# Side-chain changes in a minibinder against a DsbD N-terminal domain-containing protein

The target was a thiol:disulfide interchange protein DsbD N-terminal domain-containing protein from Bacteroidota.

Target sequence: MHRSILSMLFTVAVASLYGGSPIHWSFATKEGVNGQNYLALRAVCDEGWHFYALTLPREDGPLPTMITVAPSPQFTSGTIIEPHAIEVEDPNFQMLVRYHGHDAEFLVPIERLGKDAFNVTGNVMYMCCNDKTCLPPVTVEFSVPFPAVK

Starting binder sequence: MSHEVRVRGDRVTVRVYEDGDLVVRVTVPSDVRREFVWVERGDYNYMIVIKQDDDDPDRFRVRVRRLPVPQ

In silico complex, binder last:
Amino acid sequence: MHRSILSMLFTVAVASLYGGSPIHWSFATKEGVNGQNYLALRAVCDEGWHFYALTLPREDGPLPTMITVAPSPQFTSGTIIEPHAIEVEDPNFQMLVRYHGHDAEFLVPIERLGKDAFNVTGNVMYMCCNDKTCLPPVTVEFSVPFPAVK
Amino acid sequence: MSHEVRVRGDRVTVRVYEDGDLVVRVTVPSDVRREFVWVERGDYNYMIVIKQDDDDPDRFRVRVRRLPVPQ
């Protein structure tokens, strides 16, 4: 009996669980009109699903999104620029919350401290809900390369 | 569903009951400002938020939400 295929299927089952998240994150570099560098963190939500803003009106409700950028001697990072969040009474928690649906892009200003290439690493921890339920908190790791400058 | 909160020494314990049966028990250090605990049990997920009172470090506000497991 060759269990290697079953072990691969076990790995596929883990990947399938990850692929089932209703919030789809992507990470990239972005440059503004003035040459400012950003780490861009984009979330695309499945229909009816939402995740919570960086700050919430109450501390005894859902978990706010936490974006963590690892410190490095190769750059500094600035204040996260959050898109407009929806403020609404949440039926899952029966309290006022702030959340994002559909498409939300967060920008972190990145100031390089030298000419060498570097990676901006970190994670996003979030939770998501629809009108009926919530899923457990998820942490998504990122590593985004910023190329060397000439 | 009901819950109880016990503060003893340097620990805070939250117990959650369904129809008189203990279904969840969580213990956290009493010196934390906020804890978010997620527990899967049977057909439900239990979300437990433990927040230390802003004025009294020996008091805690606890919210427990029972959420259906997604189909």

All structures and binding outcomes described here were computed by structure prediction, and none was measured.

## 1. Arg63Asp

The first candidate, Arg63Asp in binder strand 6, was a poorer predicted binder than the starting design and was set aside. Arg63 had lain against target Asp60 and Met95, forming a salt bridge with Asp60 and a hydrogen bond to its backbone. The mutant could not be placed reliably, but a short, acidic side chain would plausibly lose this reach and repel Asp60.

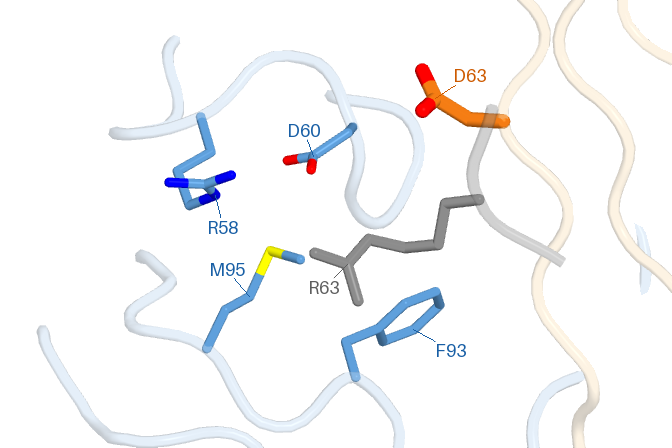
Arg63Asp, with the old side chain in gray, the new one in orange, and target Arg58, Asp60, Phe93 and Met95 in blue. Each close-up shows one of several predicted models, with close polar atoms joined by dashes; the text follows the consensus of the predictions, so the two can differ.

## 2. Arg34Lys

Arg34Lys, in strand 4, was predicted to be harmless but no improvement, so arginine stayed. Arg34 had hydrogen-bonded to the backbone of target Glu59, Gly61 and Pro62. Lysine kept only the bond to Glu59, while also resting against that residue. A positive side chain beside Glu59 therefore seemed sufficient, even without arginine's wider hydrogen bonding.

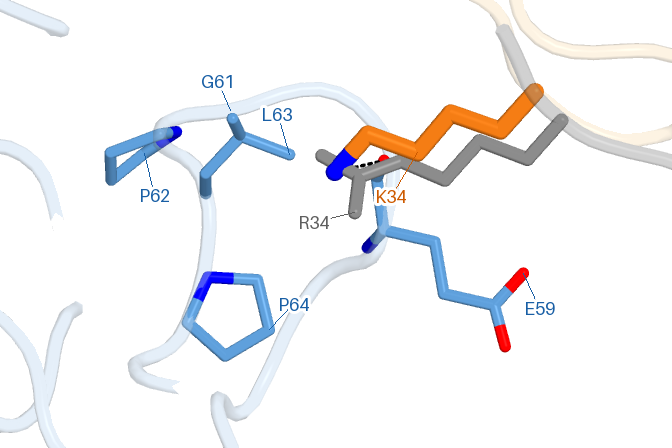
Arg34Lys beside target Glu59, Gly61, Pro62, Leu63 and Pro64.

## 3. Met47Phe

With Met47Phe, in strand 5, the modelled interaction got stronger, and this candidate became the best design so far. Methionine had touched only target Phe93, whereas the ring also reached Pro62 and Met127. The binder settled differently, and its Phe36 lost contact with target Pro62, Met127 and Pro137. A broad, rigid ring on this hydrophobic patch apparently outweighed those losses.

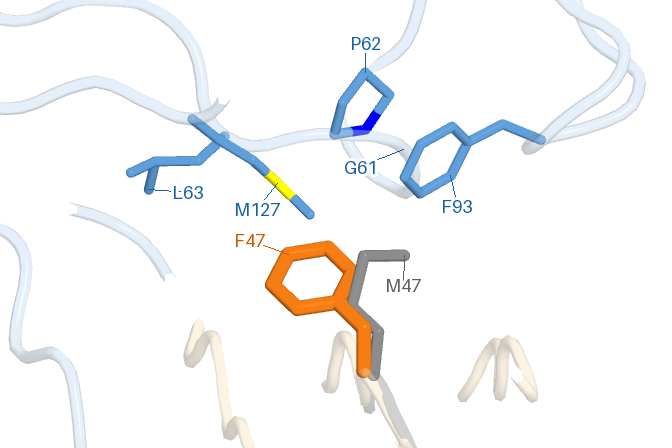
Met47Phe near target Pro62, Phe93 and Met127, with the old binder superimposed on the new pose.

## 4. Pro70Met

Pro70Met, in the binder's C-terminal loop, was disfavored by the calculation and was not kept. Proline had by then been touching only target Leu135, while methionine extended to Trp49 and Thr133 as well. The wider contact did not account for the poorer result.

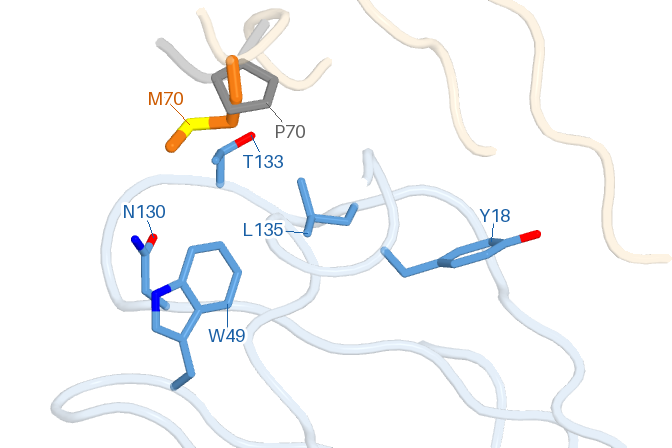
Pro70Met among target Tyr18, Trp49, Asn130, Thr133 and Leu135.

## 5. Phe47Lys

Phe47Lys was expected to reduce affinity greatly, and phenylalanine was retained. The ring had been seated against target Pro62, Phe93 and Met127, and with lysine the model found no dependable arrangement of the complex. These nonpolar side chains offer nothing to compensate a charge removed from water, which probably made lysine a poor match.

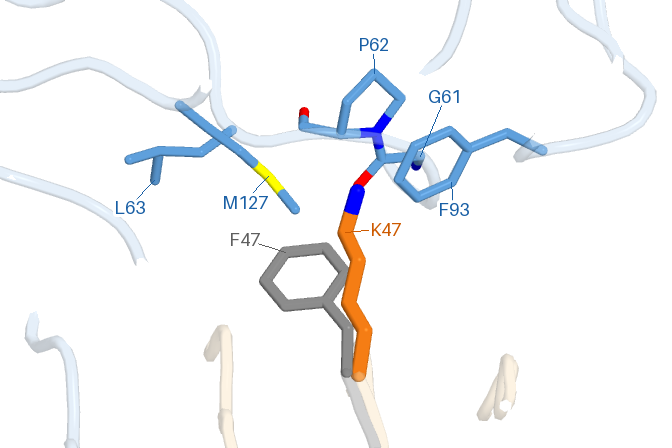
Phe47Lys near target Pro62, Phe93 and Met127, with the variant superimposed on the earlier design's pose.

## 6. Pro68Asn

The strand 6 mutation Pro68Asn was predicted to be harmful and was dropped. Asparagine preserved the backbone hydrogen bond to target Thr133 but lost proline's packing against it. The binder also moved, and its Arg65 exchanged a hydrogen bond to the backbone of target Asn92 for one to that of Phe93. Proline may have supplied both a snug surface and a useful restraint on the chain.

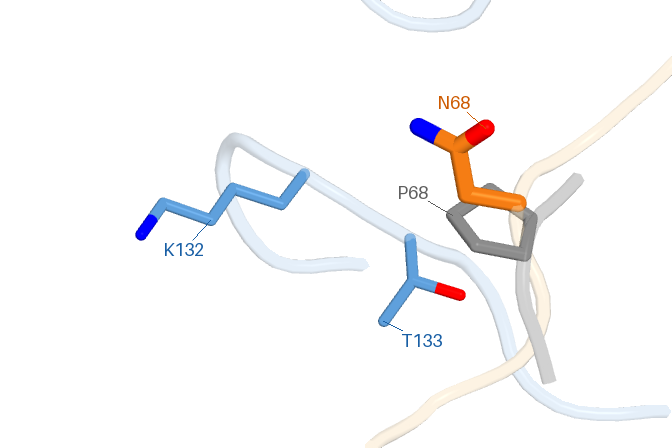
Pro68Asn beside target Lys132 and Thr133.

## 7. Pro68Gly

Pro68Gly gave a poorer predicted binder, leaving proline in place. Glycine only grazed target Thr133, with neither the packing nor the backbone hydrogen bond. Binder Arg63 lost contact with target Met95, and binder Arg65 switched its hydrogen bond from the backbone of target Asn92 to that of Asp60. Replacing a rigid ring with the most flexible residue probably loosened this end of the strand.

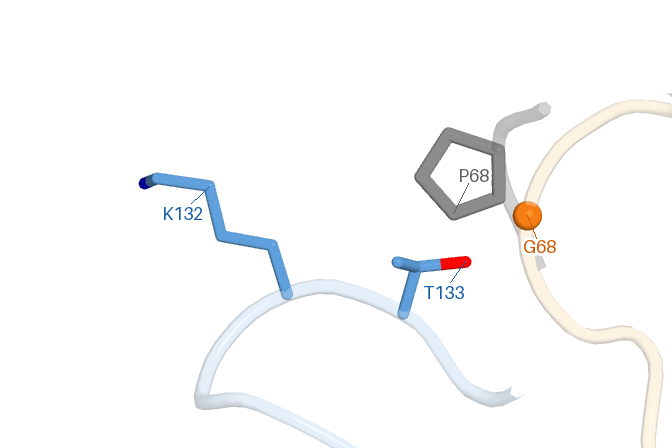
Pro68Gly next to target Lys132 and Thr133.

## 8. Lys51Arg

Lys51Arg, in strand 5, was favored by the calculation and was carried forward. Lysine had rested on target Glu59 and formed a salt bridge with it, whereas arginine made only glancing contact with Glu59 and Asp60. Elsewhere, binder Leu67 gained packing against target Asn92. That may have contributed, since the contacts at position 51 itself did not explain the gain.

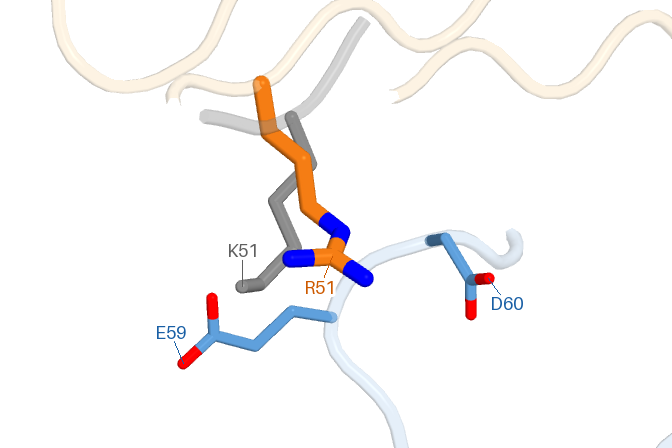
Lys51Arg near target Glu59 and Asp60.

## 9. Pro68Gln

The modelled interaction got much weaker with Pro68Gln, and the candidate was discarded. Like asparagine, glutamine held the backbone hydrogen bond to target Thr133 without packing against it. Binder Arg65 gained a hydrogen bond to the backbone of target Phe93, but binder Arg63 and Leu67 parted from target Met95 and Asn92, respectively. Every replacement of Pro68 had thus altered contacts elsewhere on strand 6, suggesting that proline helped to position the strand.

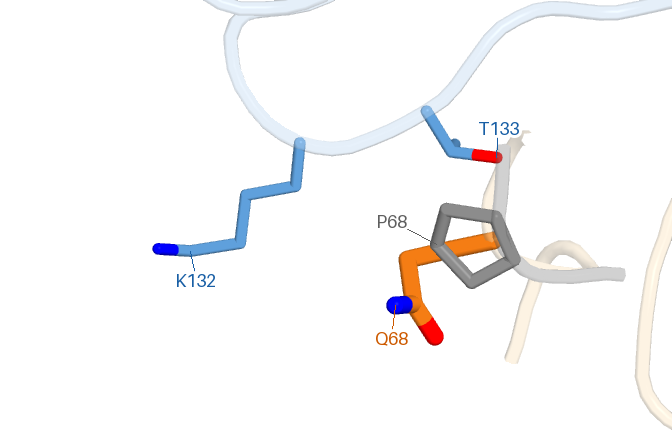
Pro68Gln alongside target Lys132 and Thr133.

## 10. Arg65Val

Arg65Val, in strand 6, was expected to enhance affinity and joined the best design so far. At this stage Arg65 had simply lain against target Phe93, without a hydrogen bond to the target. Valine kept that contact, and binder Arg51 came to rest against target Glu59. A small hydrophobic residue well suited to strands probably served the aromatic neighbor at less cost than a long, charged one.

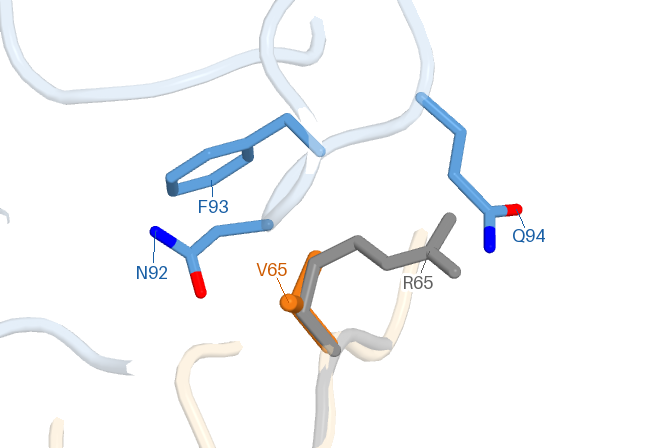
Arg65Val beside target Asn92, Phe93 and Gln94.

## 11. Arg63Tyr

The Arg63Tyr candidate was a far poorer predicted binder and was not pursued. Tyrosine retained arginine's packing against target Asp60 and Met95, added Gly61, and hydrogen-bonded to the backbone of Phe93. However, the binder was displaced, and its Phe47 lost contact with target Pro62. The cost may have come from accommodating the ring or from removing the positive charge near Asp60, a loss shared with Arg63Asp.

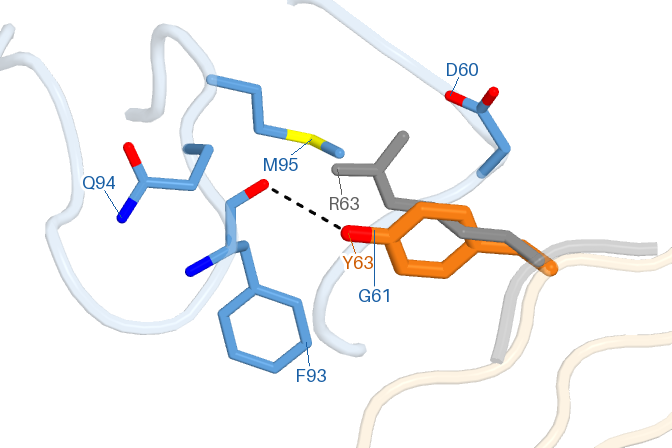
Arg63Tyr among target Asp60, Gly61, Phe93, Gln94 and Met95.

## 12. Arg34Gln

The calculation disfavored Arg34Gln, so arginine remained. In the best design so far, Arg34 had both leaned on target Glu59 and hydrogen-bonded to its backbone, and glutamine kept only the bond. Because lysine had been tolerated earlier, the likely preference was for a long, positive side chain next to this acidic residue.

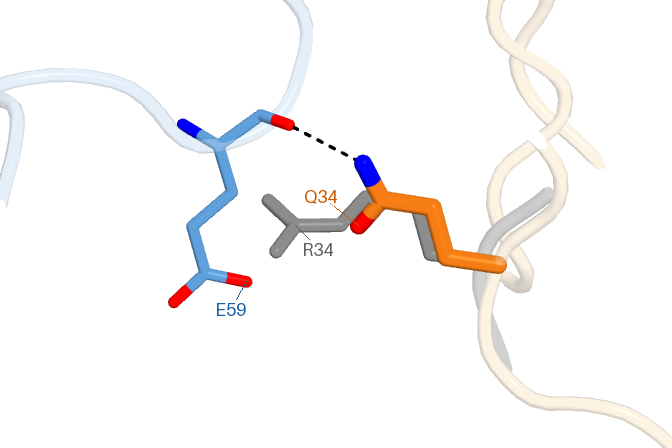
Arg34Gln beside target Glu59, with the old binder superimposed on the new pose.

## 13. Phe47Trp

Phe47Trp was predicted to be helpful and was adopted. Tryptophan kept the contacts with target Phe93 and Met127, gave up Pro62, reached Leu63 and Pro137, and hydrogen-bonded to the backbone of Gly61. Binder Trp38 also gained contact with target Met127, while binder Arg51 ceased packing against target Glu59. The indole appeared to suit this site by combining a larger nonpolar face with an NH group able to engage the target backbone.

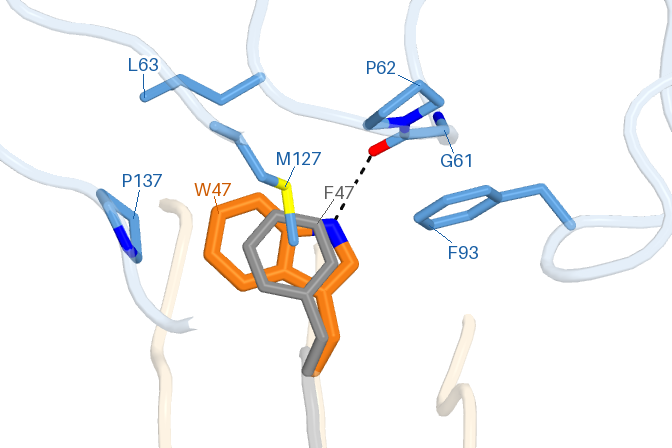
Phe47Trp among target Gly61, Pro62, Leu63, Phe93, Met127 and Pro137.

## 14. Leu67Glu

Leu67Glu, in strand 6, was predicted to be very harmful, and leucine was kept. Leu67 had nestled against target Asn92 and Cys134, but the mutant complex was too uncertain for its contacts to be read. A carboxylate was presumably costly in a place that a nonpolar side chain had filled.

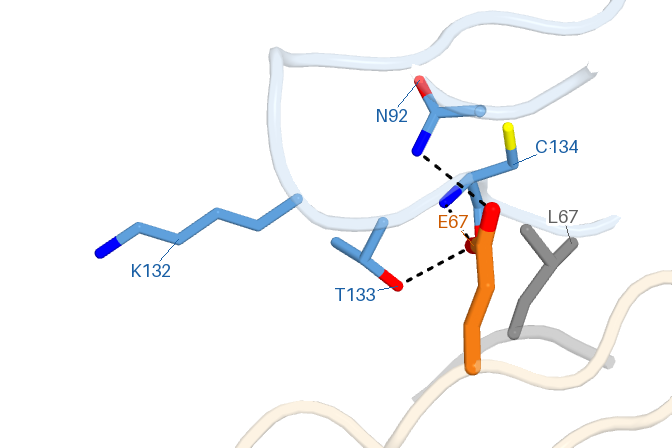
Leu67Glu near target Asn92, Lys132, Thr133 and Cys134.

## 15. Trp47Met

Trp47Met, which restored the starting residue, made the modelled interaction much weaker and was rejected. Methionine touched target Gly61, Pro62, Phe93 and Met127, but lacked tryptophan's hydrogen bond to Gly61 and its reach to Leu63 and Pro137. Binder Phe36 regained contact with target Met127 and Pro137, which evidently did not compensate. The result supported the inference that this site preferred a large aromatic residue.

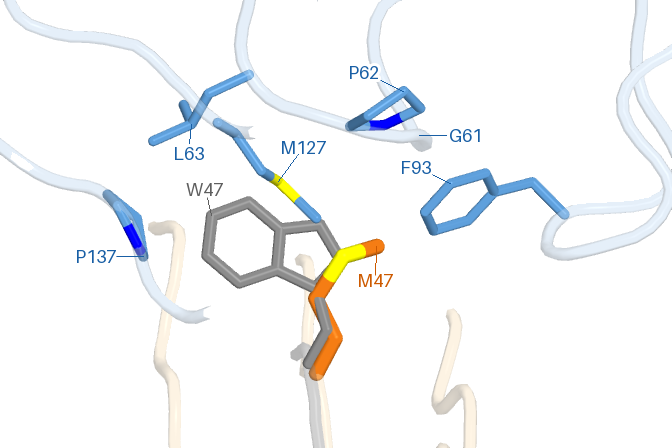
Trp47Met with target Gly61, Pro62, Leu63, Phe93, Met127 and Pro137.

## 16. Arg51Leu

Arg51Leu left the predicted affinity essentially unchanged, and arginine stayed. Leucine lay against target Glu59 and Asp60, which arginine had only brushed. Binder Arg61 also gained packing and a salt bridge with target Asp60, while approaching the like charge of target Arg58. Either charge at position 51 mattered little, or Arg61 made up for its removal.

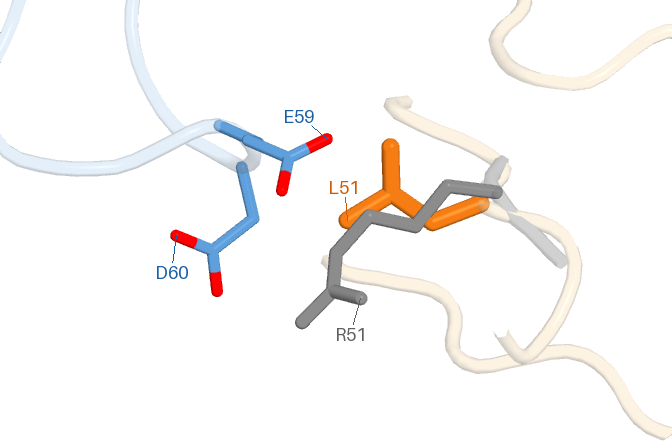
Arg51Leu near target Glu59 and Asp60, with the old binder superimposed on the new pose.

## 17. Pro70Leu

Pro70Leu was neutral in the calculation and was not carried forward. Leucine added target Trp49 and Thr133 to proline's contact with Leu135. Methionine had touched the same residues in an earlier design and been disfavored, so the contacts did not explain the difference. In neither case did the extra reach bring a predicted gain.

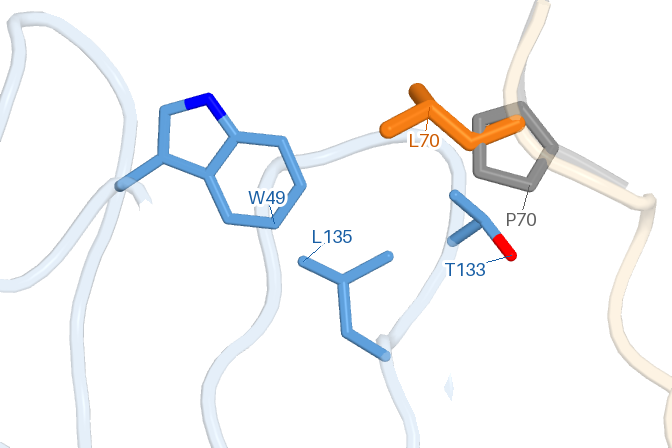
Pro70Leu beside target Trp49, Thr133 and Leu135.

## The final design and what the target favored

The best design overall carried Met47Trp, reached by way of phenylalanine, together with Lys51Arg and Arg65Val. It was a far better predicted binder than the starting design, and its interface was modelled with confidence.

Final binder sequence: MSHEVRVRGDRVTVRVYEDGDLVVRVTVPSDVRREFVWVERGDYNYWIVIRQDDDDPDRFRVRVVRLPVPQ

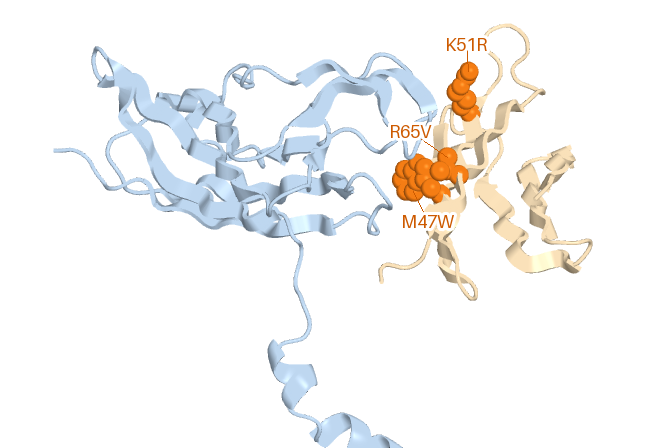
The final complex, with the target in pale blue, the binder in pale orange, and side chains that differ from the start as orange spheres.

The predictions favored a large aromatic residue at binder position 47, best of all tryptophan, which covered target Leu63, Phe93, Met127 and Pro137 and bonded to the Gly61 backbone. Along strand 6 they favored Val65 against target Phe93, Leu67 against target Asn92 and Cys134, and Pro68 beside target Thr133. Binder Phe36 on target Leu63, and binder Trp38 on target Met127 and Cys134 to Pro137, extended the hydrophobic surface, although neither was varied.

Near the acidic target residues Glu59 and Asp60, the predictions favored long, positive side chains: arginine at binder position 63, and arginine or lysine at 34. Binder Arg33 formed a salt bridge with Glu59 and binder Val49 lay against Asp60, but both went untested. Position 51 accepted arginine or leucine, and position 70 proline or leucine, though methionine there was disfavored. The other changes to avoid, by these calculations, were placing a charge at the nonpolar positions 47 and 67, shrinking Trp47, removing the positive charge at 34 or 63, and replacing Pro68.